The target is a reductase from Lactobacillaceae.

Target sequence: MLYKYKKDYEKIVMGFLSYLTDFKNIRNLKDEMKLYNQTDEYQIFLYRPEPDQDFVGIVGIQMTEQFVMLRYISLAPNYRDQQNEFNLLADLAHAFPNDEVLATPEYARLLSDFTRQNHG

Starting nanobody, numbered sequentially along the chain: QVQLVESGGGLVQAGDSLTLSCAASGRTFGVYDMGWFRQHPGKEREFVASINRYGDSTYYADSVKGRFTISRDDVKNMVYLQMNSLKPEDTAVYYCAAESGVIGEMKPEEVDYWGQGTQVTVSS

Predicted starting complex, target first:
Amino acid sequence: MLYKYKKDYEKIVMGFLSYLTDFKNIRNLKDEMKLYNQTDEYQIFLYRPEPDQDFVGIVGIQMTEQFVMLRYISLAPNYRDQQNEFNLLADLAHAFPNDEVLATPEYARLLSDFTRQNHG
Amino acid sequence: QVQLVESGGGLVQAGDSLTLSCAASGRTFGVYDMGWFRQHPGKEREFVASINRYGDSTYYADSVKGRFTISRDDVKNMVYLQMNSLKPEDTAVYYCAAESGVIGEMKPEEVDYWGQGTQVTVSS
């Protein structure tokens, strides 16, 4: 299940962002948090498999007029597998039923594999 | 950001049916649980019904169970409240509500977005 970022979740989101190489640098991390606090173009969601569990990850997106761009996924170490990634992507697709979801080159294969399984 | 606009309120007689609609704007509608509250004159808002973001779990206040049905259409960004067998006690301003992250009955202090309300008046 995806949960839209709120200020109350700031520390949790920063923790998951810090797993990503670019956000191990504290200046980059703080700049990214400013982005999510100031604009609707860039959005971040927290992820947990069930409502009564702790959050186990995040997904960052960029919204354009024509599509939703998947920017990154960060999952807790014990949840870093394709099935958890696919479950998160399924929730993302549900959150944006009228938008095409595209990915940056880094996530293009994951998204392609998800799309093929979902149709096939 | 989600903006909520209710419609379909009006004056009806006891025993009548009425459908309220809530139009939601915003592209993240699919991450919100949705609900209806009502406010009687001089009273605090009270919970009426809720539906989770997947549409597969619904909750109702005891006073409306069996008479009211909540539904949602995430492609159209719509929430509906079908109200059957209306009673004078159902007279209130009805509010659409959006909230992320609760199980069960939606609580007013946890609501992220409220609509402006639509008046329902049930005459005897």

Every structure and effect described here comes from computed predictions, with nothing measured.

A quick pass on Ser100Gln predicts that it helps binding. In CDR3, the binder's serine only grazes target Tyr3 and Lys6. Glutamine lies against target Tyr3 and Lys4 and hydrogen-bonds to the Lys4 backbone, so its extra length probably lets it engage a strand that serine can hardly reach. The variant becomes the working design.

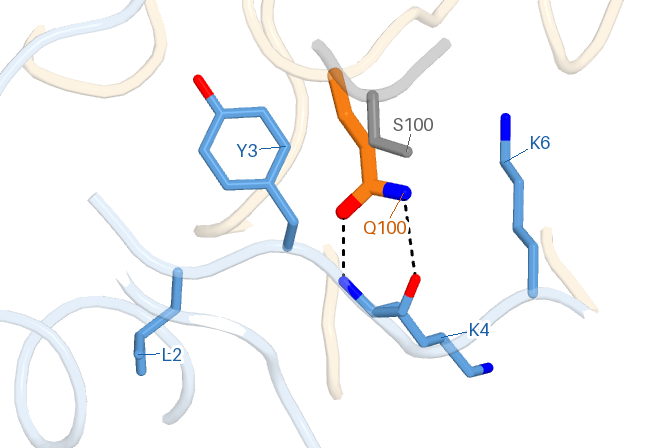
Ser100Gln, with the old side chain in gray, the new one in orange, and target Leu2, Tyr3, Lys4 and Lys6 in blue. Throughout, dashed lines are the polar contacts of just the one model drawn; the text goes by what most predictions agree on, which may be fewer bonds.

Looking at Val31Lys, the computed verdict is strongly unfavorable. The CDR1 valine rests on target Phe45 and Ala95, a nonpolar patch formed by a strand and a helix. With lysine the binder cannot be placed reliably, plausibly because a long, charged side chain is costly to bury there. Val31 stays.

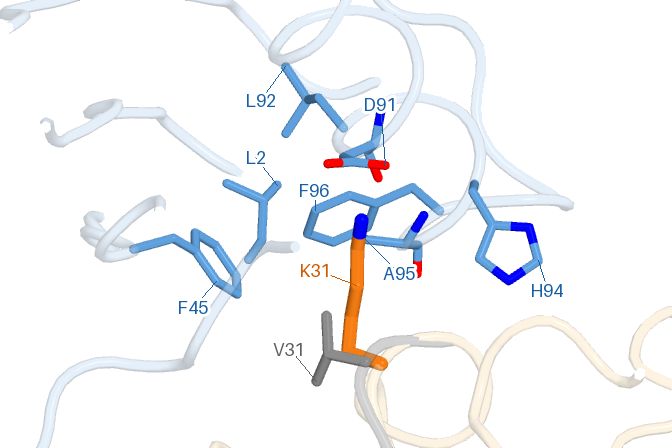
Val31Lys laid onto the earlier design's pose, near target Phe45, Ala95 and Phe96.

With Thr28Asn in place, predicted binding is stronger than for the working design. The CDR1 threonine touches target Phe45 and Phe96. Asparagine gives up Phe45, keeps Phe96 and hydrogen-bonds to target Gln43, while binder Gly30 gains a backbone-to-backbone hydrogen bond with target Ala95. The benefit may come from the new amide or from a better seating of the loop. The replacement is carried forward.

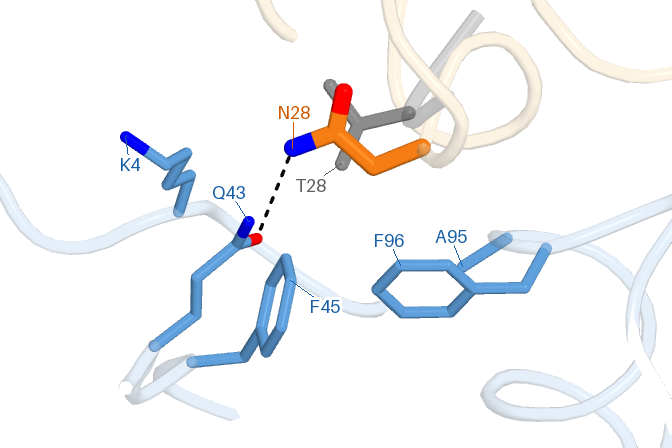
Thr28Asn with target Gln43, Phe45, Ala95 and Phe96.

With Val31Ile + Arg53Ser, the binder is expected to hold the target more firmly. Isoleucine brings a larger nonpolar side chain to the same target residues, Phe45 and Ala95. In CDR2, serine loses arginine's contact with target Met1 and its hydrogen bond to the Leu2 backbone, but the bond from its own backbone to target His94 remains.

Elsewhere, binder Gly30 gains a backbone hydrogen bond to target His94, binder Ile103 meets target Asp52, and binder Asn28 loses its bond to target Gln43. Fuller packing at 31 or less bulk at 53 could be responsible, and this step cannot separate them. Both replacements enter the working design.

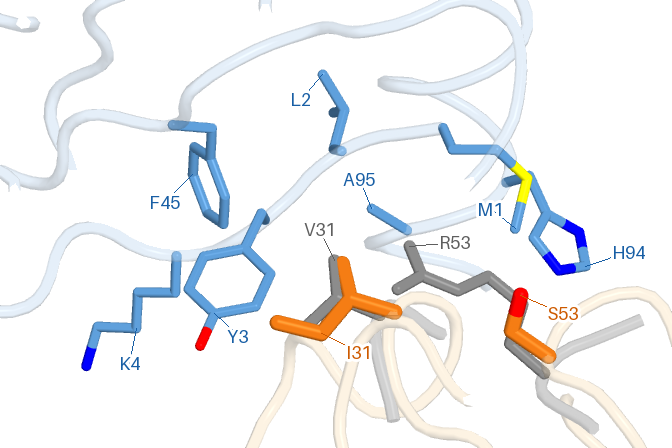
Val31Ile + Arg53Ser with target Met1, Leu2, Phe45, His94 and Ala95.

Applied to the working design, Arg27Val is predicted to disfavor binding heavily. The CDR1 arginine lies along target Met63 and Phe96, hydrogen-bonds to the Thr64 backbone and forms a salt bridge with Asp99. Valine, short and uncharged, only brushes target Lys4 and Gln43. Binder Asn28 regains its bond to Gln43, but binder Gly30 loses its bond to target Ala95 and framework Asp74 leaves target Pro97, suggesting that arginine also steadies the surrounding interface. Arg27 is kept.

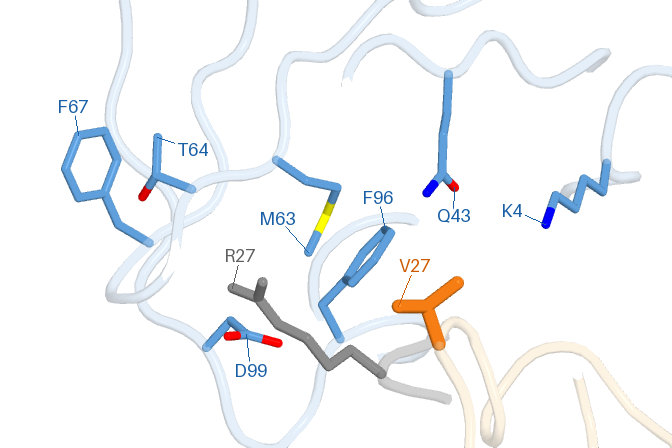
Arg27Val with target Lys4, Gln43, Met63, Thr64, Phe96 and Asp99.

A quick pass on the reversion Gln100Ser predicts that it hurts binding badly. Glutamine's close fit against target Tyr3 and Lys4 and its bond to the Lys4 backbone give way to glancing contacts. Binder Tyr54 also parts from target Met1, and binder Ile103 from target Asp52. New contacts from binder Asn28 to target Gln43 and from binder Ile31 to target Lys4 apparently cannot compensate. This agrees with the first step, and Gln100 stays.

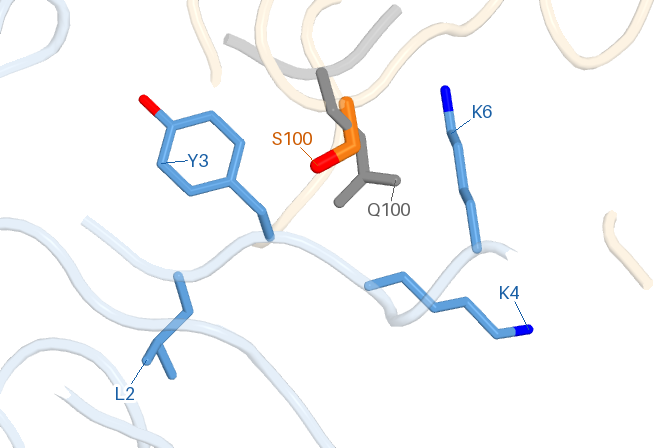
Gln100Ser with target Leu2, Tyr3, Lys4 and Lys6.

For Gly30Arg, the modelled binding verdict is very unfavorable. The CDR1 glycine uses its backbone to hydrogen-bond with His94 and Ala95 in the target's helix. Arginine leans on target His94 and Pro97 without those bonds, and framework Asp74 and Val75 lose their links to target Pro97 and Asn98. Having no side chain probably lets glycine bring the loop close to the helix, and the working design retains it.

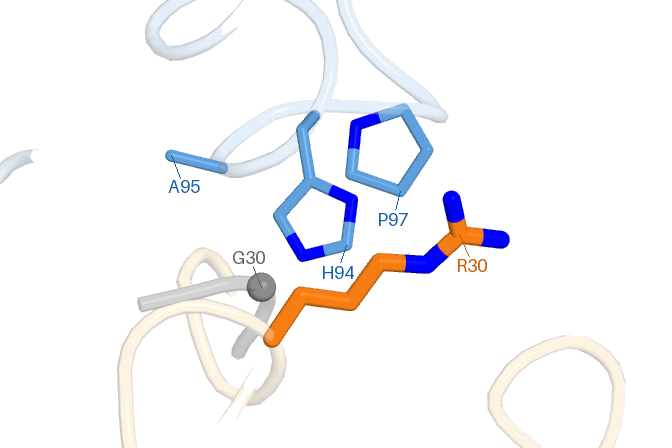
Gly30Arg with target His94, Ala95 and Pro97.

With Arg27Ile in place, computed binding is far weaker than for the working design. No dependable bound arrangement emerges, so the new contacts are unknown. Like valine, isoleucine is branched and nonpolar, and it cannot reproduce arginine's hydrogen bond to target Thr64 or its salt bridge with Asp99. The replacement is dropped.

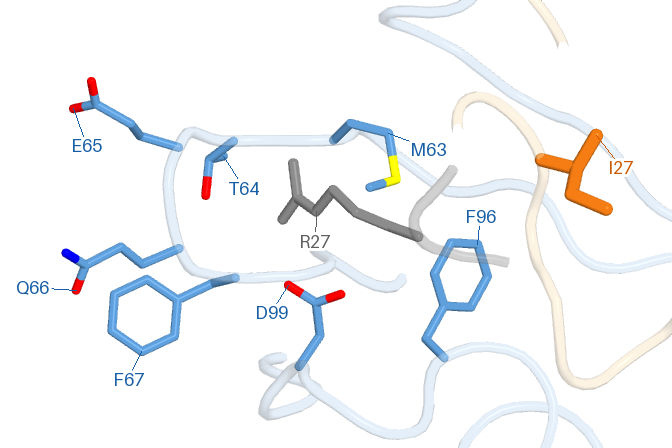
Arg27Ile laid onto the earlier design's pose, near target Met63, Thr64, Phe96 and Asp99.

With Arg27Lys, the binder is predicted to hold the target much less firmly. Lysine keeps the contacts with target Met63 and Phe96, the bond to the Thr64 backbone and the Asp99 salt bridge, and even adds a bond to the Glu65 backbone. The contacts do not explain the loss. Arginine's longer reach and flat guanidinium group may fit better, since positive charge alone seems insufficient. Arg27 remains.

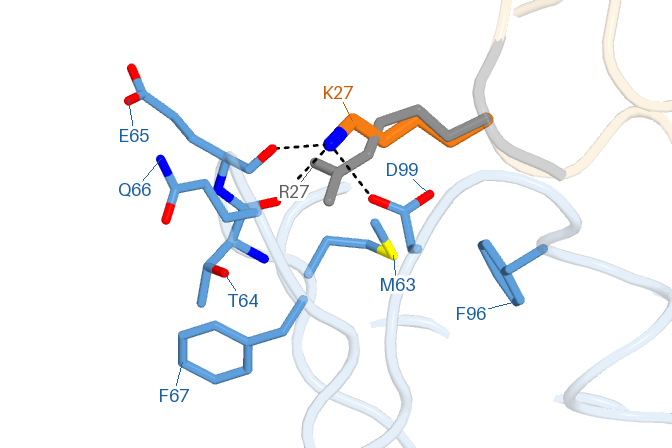
Arg27Lys with target Met63, Thr64, Glu65, Phe96 and Asp99.

Applied to the working design, Arg27Ile + Ile31Ser strongly disfavors predicted binding. The step removes both the arginine that pairs with target Asp99 and the nonpolar side chain covering target Phe45 and Ala95, and the binder's placement becomes uncertain. Arg27Ile is already very damaging alone, so the effect of Ser31 cannot be judged. Neither replacement is kept.

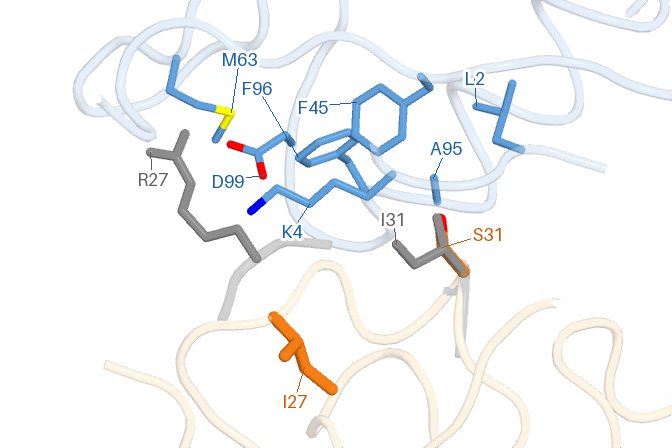
Arg27Ile + Ile31Ser laid onto the earlier design's pose, near target Phe45, Met63, Ala95, Phe96 and Asp99.

A quick pass on Phe29Leu predicts that it hurts binding. Both residues make only faint contact with target Ala95, so the interface offers no direct explanation. Phenylalanine at this position often supports CDR1 from within a nanobody, and the smaller leucine may hold the loop's shape less well. Phe29 stays.

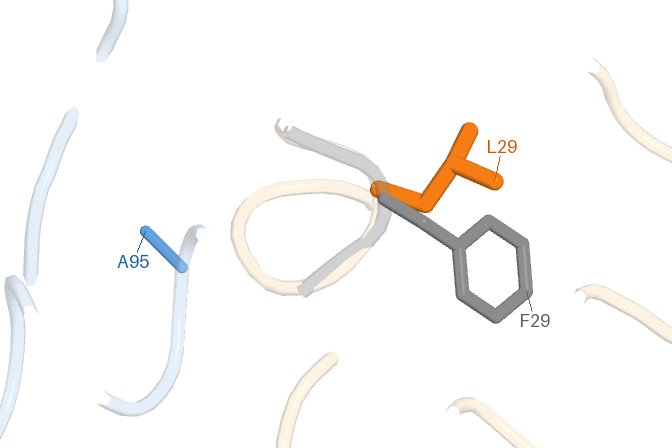
Phe29Leu with target Ala95.

Looking at Tyr54Asp, the computed verdict is sharply unfavorable. The CDR2 tyrosine sits against target Met1, Asp91 and His94 and hydrogen-bonds to Asp91. The aspartate variant yields no trustworthy complex, perhaps because it removes the broad ring and brings a negative charge near the target's Asp91. The working design keeps Tyr54.

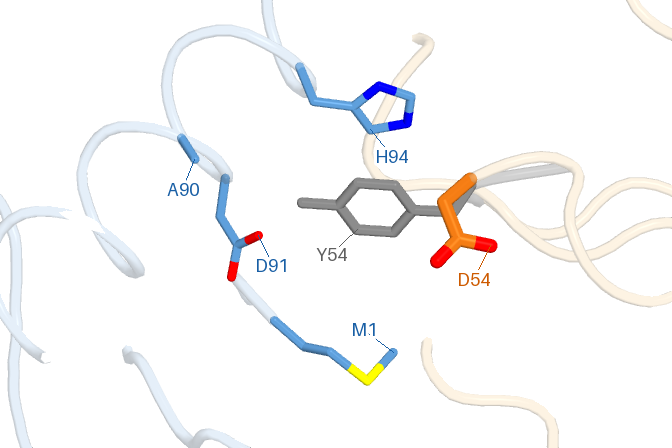
Tyr54Asp with target Met1, Ala90, Asp91 and His94.

With Ile31Pro in place, binding is expected to be much weaker than for the working design. Proline still touches target Ala95 but no longer reaches Phe45. Binder Gly30 loses its bond to target Ala95 and binder Asp74 its contact with target Pro97, although the bond from binder Asn28 to target Gln43 returns. Proline likely covers less of the patch while constraining the neighboring backbone, and it is set aside.

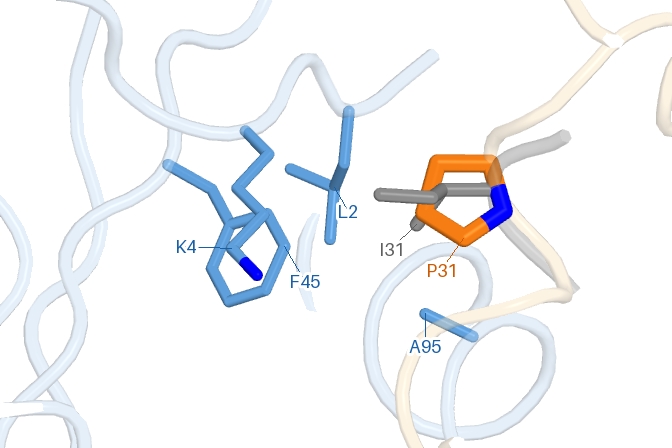
Ile31Pro with target Leu2, Lys4, Phe45 and Ala95.

With Ile31Arg, the modelled binder holds the target far less firmly. Isoleucine sits on target Phe45 and Ala95, whereas the arginine variant has no well-defined position on the target. As with lysine earlier, a long, charged side chain appears to suit this nonpolar patch poorly. Ile31 is retained.

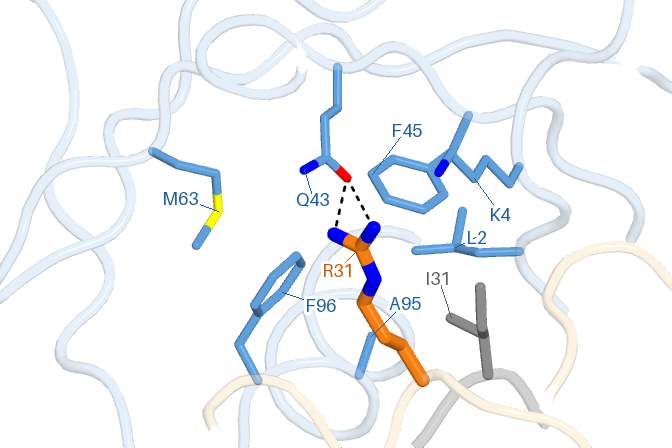
Ile31Arg with target Phe45, Ala95 and Phe96.

Applied to the working design, Asn28Ile + Ile31Val is predicted to disfavor binding by a wide margin. Ile28 keeps asparagine's contact with target Phe96 and adds Lys4, while Val31 still meets target Phe45 and Ala95, so the contacts leave the drop unexplained. Losing the amide at 28, shrinking the side chain at 31, or both could matter. Neither replacement is adopted.

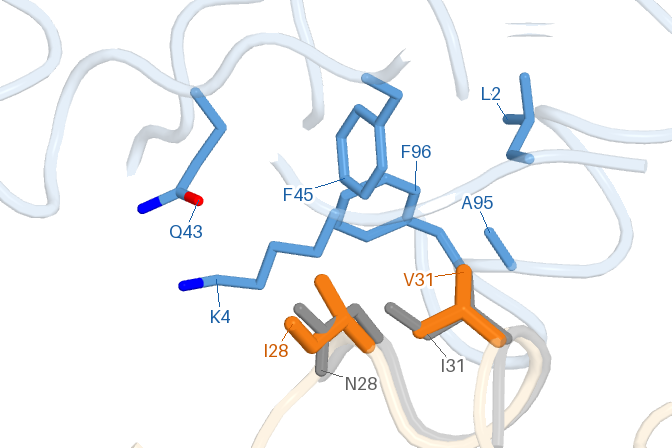
Asn28Ile + Ile31Val with target Lys4, Gln43, Phe45, Ala95 and Phe96.

The best design overall carries Thr28Asn + Val31Ile + Arg53Ser + Ser100Gln. It is predicted to bind far better than the starting nanobody, with a confidently modelled interface.

Final sequence: QVQLVESGGGLVQAGDSLTLSCAASGRNFGIYDMGWFRQHPGKEREFVASINSYGDSTYYADSVKGRFTISRDDVKNMVYLQMNSLKPEDTAVYYCAAEQGVIGEMKPEEVDYWGQGTQVTVSS

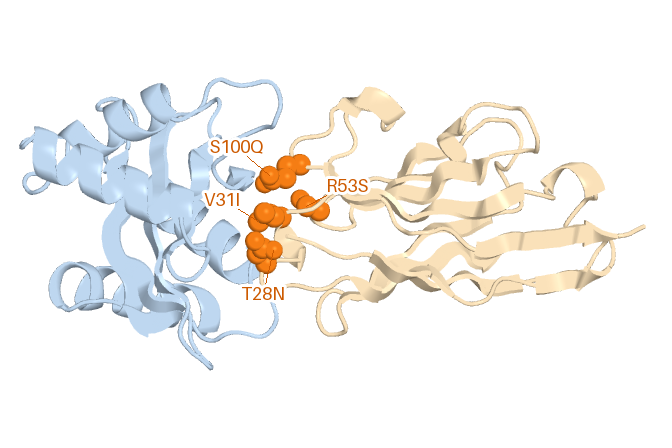
The whole final complex, with the target in pale blue, the binder in pale orange and the side chains that differ from the start as orange spheres.

The predictions favor a binder with a closely fitted CDR1. That means arginine at 27 to reach target Thr64 and Asp99, glycine at 30 for backbone bonds to the helix, and a branched nonpolar residue at 31 over target Phe45 and Ala95. Isoleucine at 31 does best alongside serine at 53, though their separate contributions are unknown. Asparagine is preferred to threonine at 28, and phenylalanine to leucine at 29.

Beyond CDR1, they favor tyrosine at 54 against target Asp91 and His94, and glutamine at 100 to reach the backbone of target Lys4. Binder Asp74, Val75 and Ile103 add further contacts, and Asp112 forms a salt bridge with target Lys6, but these positions are untested. The predictions argue against valine, isoleucine or even lysine at 27, a bulky arginine at 30, positive charge or proline at 31, aspartate at 54, and a short serine at 100.